User: A tyrosine sits among the helices of this site on RaiA, a ribosome-associated translation inhibitor from a Lentisphaerota bacterium. What does an antibody Fv need to fit around it?

Target: MPIDVTVRHAVVSSALQKYVRTAAAEMLEEFPSAIHIHVVLDVAEHGRKKSAEVIVRVKRHGTKEATATADNWRLAVDEAFDRLERQLRKLQEREEVRRR

Starting Fv: VH: QVQLPESGPRLVKPSETLSLTCSVSGESINRETYIWTWIRQHPGKGLEWIGNIYVGGLTYYSPSLKTRLTISIDTSKNQFYLRLNSATAADTAVYYCARIVERYRPYSGLLYKMDVWGQGTTVTVSS VL: DIVMTQSPLSLPVTPGEPASISCRSSQSLLADVGTTFLDWYLQKPGQSPQLLIYLVSNRLSGVPDRFSGSGSGTYFTLKISRVEAEDVGVYYCMQSIQDSDTFGQGTKVEIK

Predicted complex (target, then binder):
Amino acid sequence: MPIDVTVRHAVVSSALQKYVRTAAAEMLEEFPSAIHIHVVLDVAEHGRKKSAEVIVRVKRHGTKEATATADNWRLAVDEAFDRLERQLRKLQEREEVRRR
Amino acid sequence: QVQLPESGPRLVKPSETLSLTCSVSGESINRETYIWTWIRQHPGKGLEWIGNIYVGGLTYYSPSLKTRLTISIDTSKNQFYLRLNSATAADTAVYYCARIVERYRPYSGLLYKMDVWGQGTTVTVSS
Amino acid sequence: DIVMTQSPLSLPVTPGEPASISCRSSQSLLADVGTTFLDWYLQKPGQSPQLLIYLVSNRLSGVPDRFSGSGSGTYFTLKISRVEAEDVGVYYCMQSIQDSDTFGQGTKVEIK
């Protein structure tokens, strides 16, 4: 499957897993060169901080990744995907300019 | 215009496998943000969710049907399928397929809507 | 596992009058991601179900504005401000917060 979600040291809701999977699915649709996404959900500070790491495999460019830590799962996930999206957009823009 | 016609045998004998096909027309089934769904309705009764499949093959099944149920997808044919083993008269129903659209909306949550339904196909399980 | 209970199960109406249908869930439908997973469907006589309202209060494109949804947590309401003859049928609420979806029993709206 092109999307993997790993949960470490925590139990997460079904809704959060859907949220993460849907965010990954949209990234695959928006960036055709992205071929696999792995999301790792973890905790720190005795469960008080939530961590999301998003790892994407990109054709001809290897692996790109971003991590965010926040007080709640949604914020950590949103920040991690936002950071990775910015990386992928910059890569996509360089590819478009290079081909011109 | 997206349409989801259901097809398959209208009459199934007890103990046999109930097999249905949902053919997706007007769009590609091969979208990571779509969920493909089976729902049934027994005569004179309400709606019962059967199960979901993502294009990648991830499935979720109703606990009451899980041991007899297989949902599968074939992107090359733009179809997904329902197989329900060991049919009984209790499986007599109208069967619908449907599409769920999911969208990621940072700070707003998840967009989720089951917005397209098939017309339904009646399956009778009897001798 | 989430039980969805609708009230009333039968709702006779006069055209032009308001109608209200309630739906109660055995658990909160507000997810930790901020989404409340409650939808409303209408099944007109002889037709397949159609989505009216998704995620509590969002009207699907083409649904008249006389339909409105509200609620939170475990209690939700669908209102029709002025019922028309074409609004007859069975209305269902549905939850999708977990791995298995559940419909309410349905509310049959019919003309008196």

Reply: That is the target's Tyr19, with Lys18 and Arg21 nearby and acidic Glu26, Glu29 and Asp78 further along the site. The structures here are models, and every effect on binding is a prediction drawn from them. Numbering is sequential along each chain; antibody residues are marked VH or VL, and the rest are the target's. Each candidate is compared with the parent, the best design so far.

User: What about VH glycine 56 to phenylalanine with VH tyrosine 104 to leucine? The glycine, in CDR-H2, grazes Met1. The tyrosine, in CDR-H3, lies against Tyr19, Thr22, Ala23 and Glu26 and hydrogen-bonds to Asp78.

Reply: This candidate scores above the start and becomes the parent. VH Phe56 reaches Pro2 and Ile3, while VH Leu104 keeps much of the packing and a backbone hydrogen bond to Glu26, without the Asp78 bond. Added nonpolar contact may explain the gain, but neither mutation is isolated.

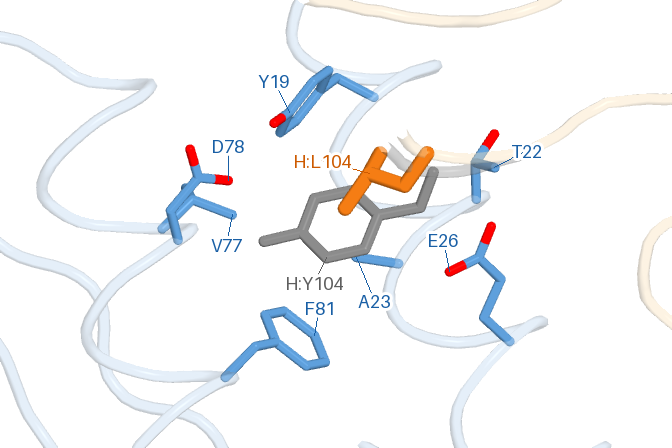
VH tyrosine 104 to leucine near Tyr19, Thr22, Ala23 and Asp78, with the old side chain gray, the new orange and target residues blue. The close-ups each come from a single predicted structure, whose polar contacts are dashed; only those that persist from model to model count as bonds in the text.

User: And VL threonine 35 to isoleucine? This CDR-L1 residue has no lasting target contact.

Reply: It comes out ahead in the prediction and is carried forward. VL Ile35 rests against Tyr19, probably because a larger, wholly nonpolar side chain suits the aromatic ring. VH Glu102 also gains a salt bridge to Lys18.

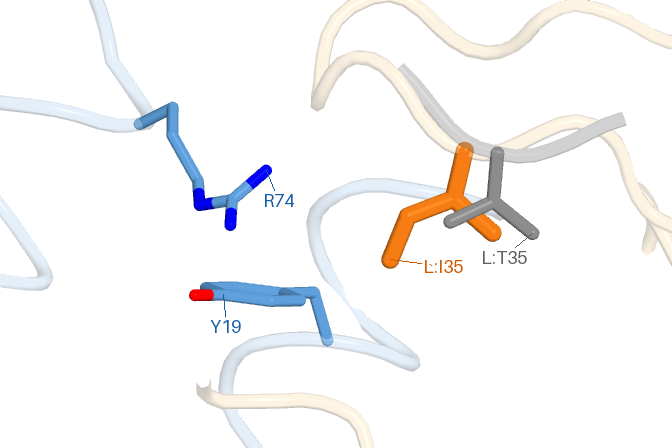
VL threonine 35 to isoleucine beside Tyr19 and Arg74.

User: VH Ser108, in CDR-H3, hydrogen-bonds to Glu26. What does serine 108 to glycine do?

Reply: The candidate scores far below the parent. The glycine's backbone bonds to Arg74 instead, and VH Arg103 loses its salt bridge to Glu26. Glycine's flexibility may let the loop rearrange.

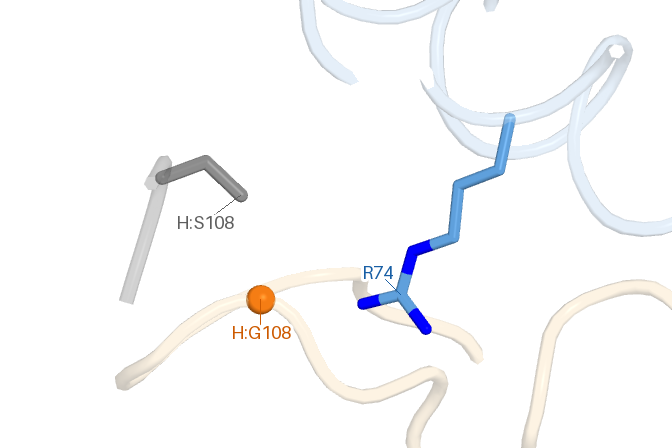
VH serine 108 to glycine near Arg74, with the parent laid onto the new pose.

User: Take VH leucine 104 to arginine with VL valine 33 to phenylalanine. The leucine contacts Tyr19 and Thr22; the valine, in CDR-L1, contacts Leu16 and Tyr19, and its backbone bonds to Arg74.

Reply: The prediction is about level, so the parent stays. VH Arg104 forms salt bridges with Glu26 and Asp78, and VL Phe33 adds packing on Ala15 and Arg74. But VH Arg103 lets go of Glu26, so gains and losses may cancel.

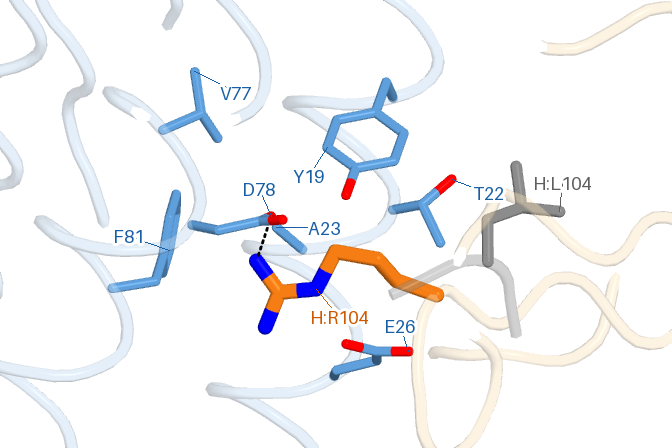
VH leucine 104 to arginine among Tyr19, Ala23, Glu26 and Asp78.

User: How about VL aspartate 32 to threonine, in CDR-L1? The aspartate hydrogen-bonds to Ser13.

Reply: It is far inferior by the score, and the model cannot place the antibody with confidence, leaving no new contacts to interpret. A short carboxylate may be especially suited to Ser13, at the start of the helix.

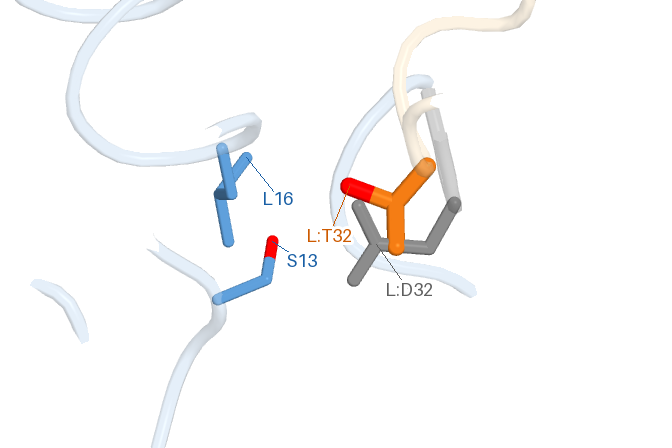
VL aspartate 32 to threonine near Ser13 and Leu16, with the candidate laid onto the parent's pose.

User: And VL aspartate 32 to glutamate with VL isoleucine 97 to lysine? The aspartate has that Ser13 bond, and the CDR-L3 isoleucine only brushes Ser14 and Ala15.

Reply: The pair comes out behind. VL Glu32 keeps the bond and touches Leu16, VL Lys97 hardly engages, and the salt bridges from CDR-H3 to Lys18 and Glu26 disappear. The longer acid might shift the fit, or the lysine might be unwelcome near Lys18.

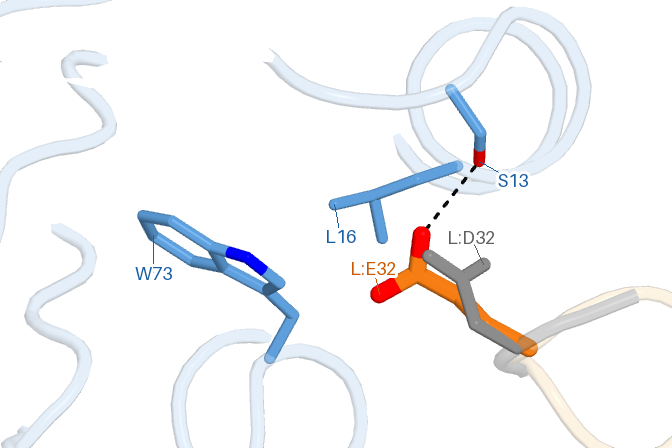
VL aspartate 32 to glutamate near Ser13, Leu16 and Trp73.

User: VH Tyr107, in CDR-H3, lies against Asp78 and Asp82. What happens with tyrosine 107 to phenylalanine?

Reply: It roughly ties with the parent and is not kept. The ring still meets Asp82, though no longer Asp78, which suggests the hydroxyl contributes little.

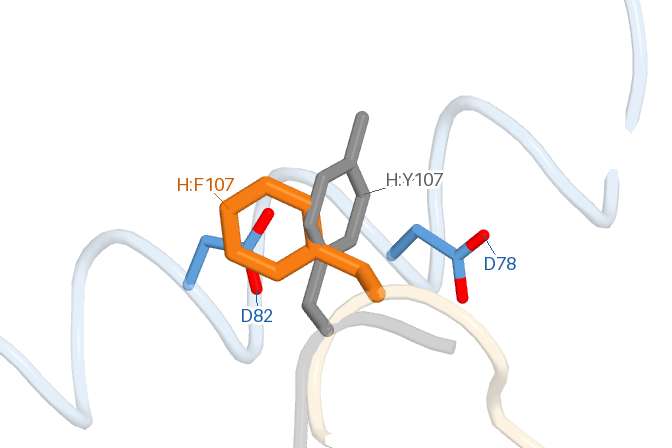
VH tyrosine 107 to phenylalanine beside Asp78 and Asp82.

User: What of VL valine 33 to alanine, where the valine touches Leu16 and Tyr19?

Reply: That scores far below the parent. The alanine contacts Tyr19 and Arg74 and retains the backbone bond, but misses Leu16, and several CDR-H3 contacts go too. A lone methyl group is probably too small for this nonpolar patch.

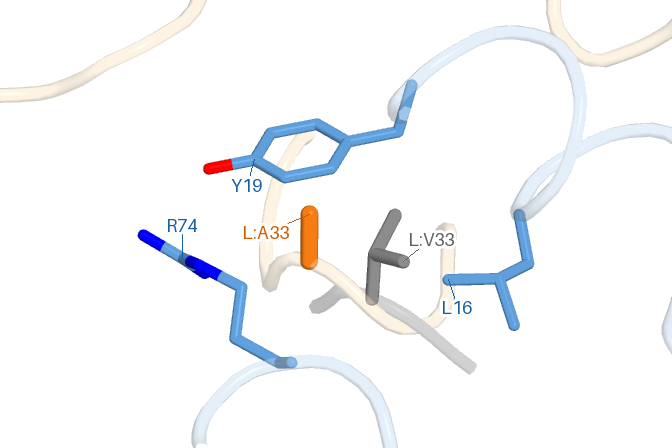
VL valine 33 to alanine near Leu16, Tyr19 and Arg74.

User: Consider VH arginine 103 to isoleucine with VH serine 108 to asparagine. The CDR-H3 arginine forms salt bridges with Glu26, Glu29 and Glu30, and the serine bonds to Glu26.

Reply: The candidate falls far behind in the prediction. VH Asn108 preserves the hydrogen bond, while VH Ile103 touches Glu26 with no charge to offer. Leaving the acidic cluster unpaired is a likely cost, though the asparagine may contribute.

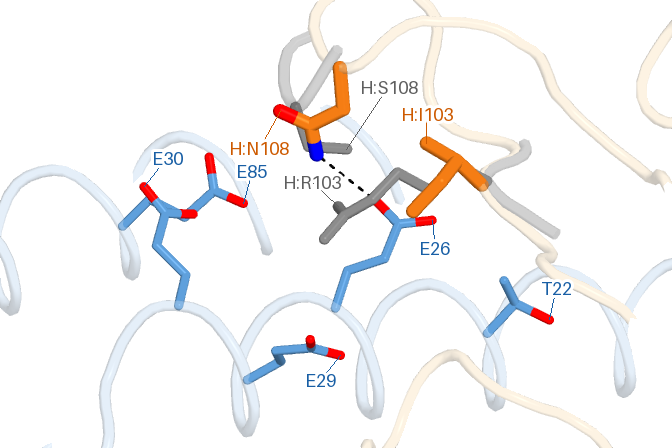
VH arginine 103 to isoleucine and VH serine 108 to asparagine near Glu26, Glu29 and Glu30.

User: And VH arginine 103 to lysine with VL alanine 31 to isoleucine? The arginine has those salt bridges; the CDR-L1 alanine skims Ala15.

Reply: This is inferior by the score. VL Ile31 gains packing on Ala15 and Tyr19, but VH Lys103 makes a salt bridge only with Glu29. Arginine's broad charged group may span the glutamates better, although the isoleucine's effect cannot be separated.

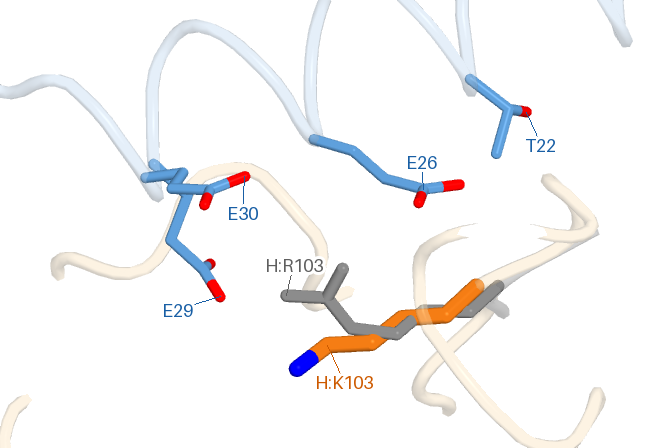
VH arginine 103 to lysine facing Glu26, Glu29 and Glu30.

User: VH Gly57, in CDR-H2, is only just in touch with Met1. How does glycine 57 to tryptophan fare?

Reply: It scores about the same, and the parent stands. The tryptophan settles against Met1, but covering a possibly mobile chain end seems to bring little.

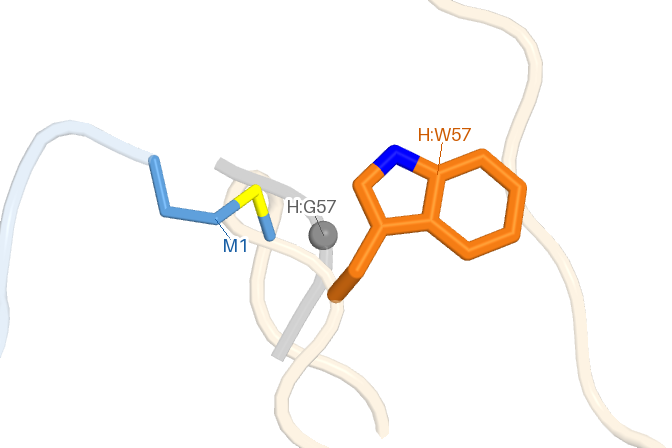
VH glycine 57 to tryptophan beside Met1.

User: What about VH glutamate 32 to tyrosine with VH leucine 104 to phenylalanine? The CDR-H1 glutamate touches Ala25 and Leu28, and the leucine Tyr19 and Thr22.

Reply: The pair is superior by the score and becomes the parent. VH Tyr32 adds packing and a backbone bond at Glu29, and VH Phe104 extends to Ala23, Glu26 and Phe81, although VH Glu102 loses its Lys18 salt bridge. Removing an acid near Glu29 and filling the space between the helices are both plausible reasons.

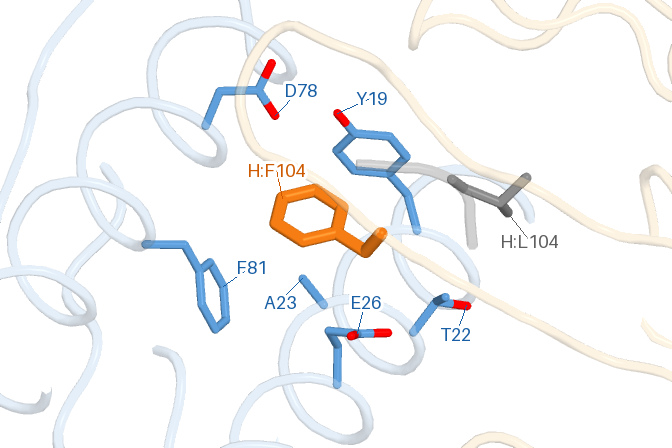
VH leucine 104 to phenylalanine among Tyr19, Ala23 and Phe81, with the previous parent laid onto the new pose.

User: VH Glu102, in CDR-H3, now touches and hydrogen-bonds to Thr22. What does glutamate 102 to serine give?

Reply: It scores above the parent and replaces it. The serine only grazes Thr22 and Glu26, so new contacts do not explain the gain. Perhaps shedding a negative charge near Glu26 outweighs the lost bond.

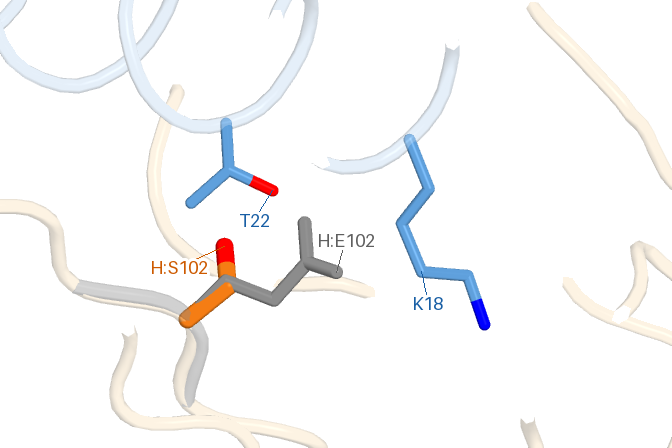
VH glutamate 102 to serine near Lys18 and Thr22.

User: Now VH tyrosine 32 to valine with VH leucine 110 to proline? The tyrosine covers Ala25, Leu28 and Glu29; the CDR-H3 leucine meets Tyr19 and Thr22.

Reply: This candidate comes out behind. VH Val32 reaches only Ala25, and VH Pro110 makes no consistent contact. Both give up packing along the helix, so either could be responsible.

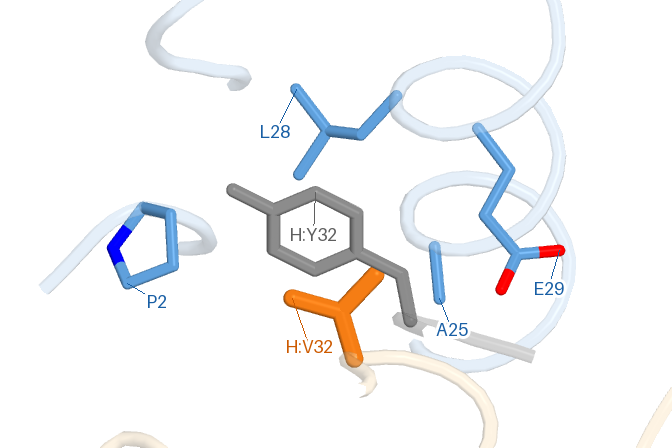
VH tyrosine 32 to valine near Ala25, Leu28 and Glu29.

User: And VH tyrosine 107 to alanine with VL glycine 34 to lysine? The tyrosine lies along Asp78, Glu79 and Asp82, with a backbone bond to Asp78. The CDR-L1 glycine brushes Arg74.

Reply: They score far below the parent. VH Ala107 loses steady contact, VL Lys34 still only brushes Arg74, and VH Tyr54 and Tyr60 part from Arg21. Since phenylalanine is tolerated at VH 107, the missing ring may matter, but so may a positive charge beside Arg74.

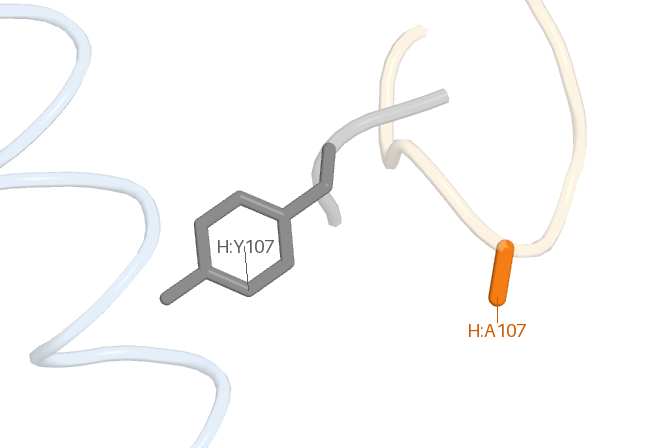
VH tyrosine 107 to alanine, with the parent laid onto the new pose and no target residue near enough to draw.

User: How about VH leucine 110 to tyrosine with VL valine 33 to tyrosine? Both touch Tyr19; the leucine also meets Thr22, and the valine Leu16 and Arg74.

Reply: The result is far inferior by the score. VH Tyr110 hydrogen-bonds to Arg74 but leaves Thr22, VL Tyr33 bonds to the backbone of Ala15, and CDR-H2 loses its packing on Arg21. Adding both bulky rings around Tyr19 may push the antibody out of position despite the new bonds.

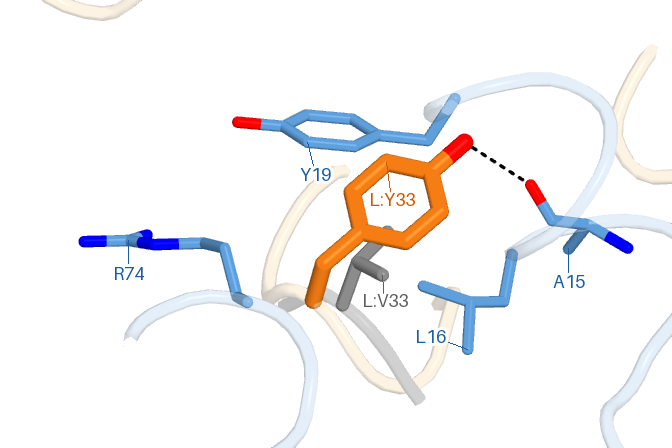
VL valine 33 to tyrosine among Ala15, Leu16, Tyr19 and Arg74.

User: What about VH serine 108 to leucine with VL aspartate 32 to glutamine? In this parent the serine just skims Arg74, and the aspartate bonds to Ser13.

Reply: The candidate comes out far behind. VH Leu108 finds no stable partner, and VL Gln32 loses Ser13, only grazing Trp73. That fits a preference for aspartate here, though the leucine could also disturb CDR-H3.

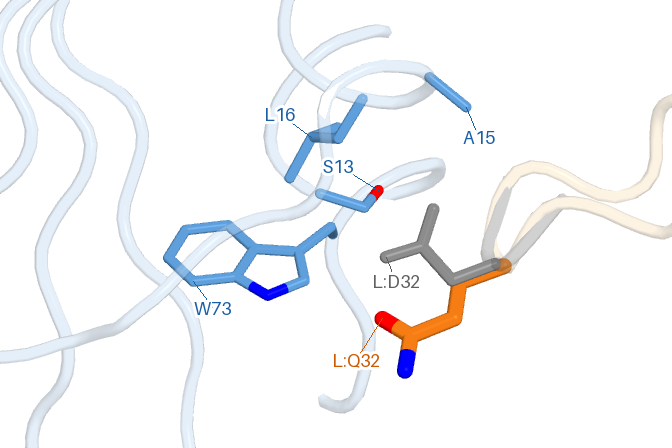
VL aspartate 32 to glutamine near Ser13, Leu16 and Trp73.

User: Which design is best overall?

Reply: The current parent, which scores far above the start and has a confidently predicted interface. It carries VH Tyr32, Phe56, Ser102 and Phe104, plus VL Ile35.

Final Fv: VH: QVQLPESGPRLVKPSETLSLTCSVSGESINRYTYIWTWIRQHPGKGLEWIGNIYVFGLTYYSPSLKTRLTISIDTSKNQFYLRLNSATAADTAVYYCARIVSRFRPYSGLLYKMDVWGQGTTVTVSS VL: DIVMTQSPLSLPVTPGEPASISCRSSQSLLADVGITFLDWYLQKPGQSPQLLIYLVSNRLSGVPDRFSGSGSGTYFTLKISRVEAEDVGVYYCMQSIQDSDTFGQGTKVEIK

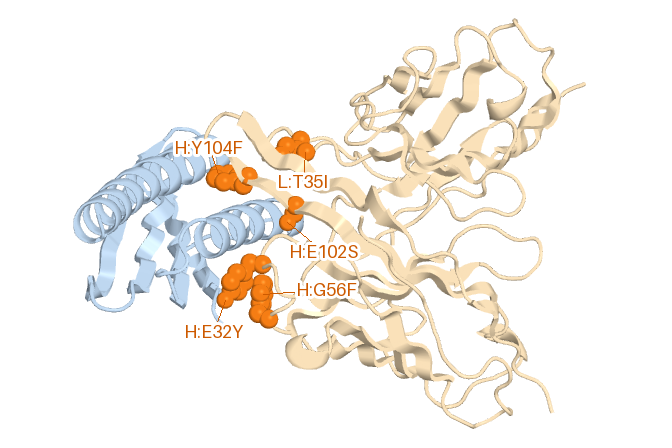
The whole final complex, target pale blue and antibody pale orange, with side chains that differ from the start as orange spheres.

User: So what does this target want from a binder?

Reply: The predictions favor nonpolar side chains fitted around Tyr19: valine at VL 33, isoleucine at VL 35, leucine at VH 110 and phenylalanine at VH 104, reaching Phe81. Rings also suit VH 32 by Leu28, VH 56 by Pro2 and Ile3, and VH 107 by Asp82, though evidence for these comes mostly from paired mutations.

Among polar residues, they favor aspartate at VL 32 for Ser13, arginine at VH 103 for Glu26, and serine at VH 102 and 108. CDR-H2 contacts with Arg21 and CDR-L3 backbone bonds to Lys18 complete the modeled interface.

They argue against acids near Glu26 and Glu29, shrinking VL 33, glycine at VH 108, and placing tyrosines at both VL 33 and VH 110. Extra contacts alone do not ensure better predicted binding, especially when existing ones are displaced.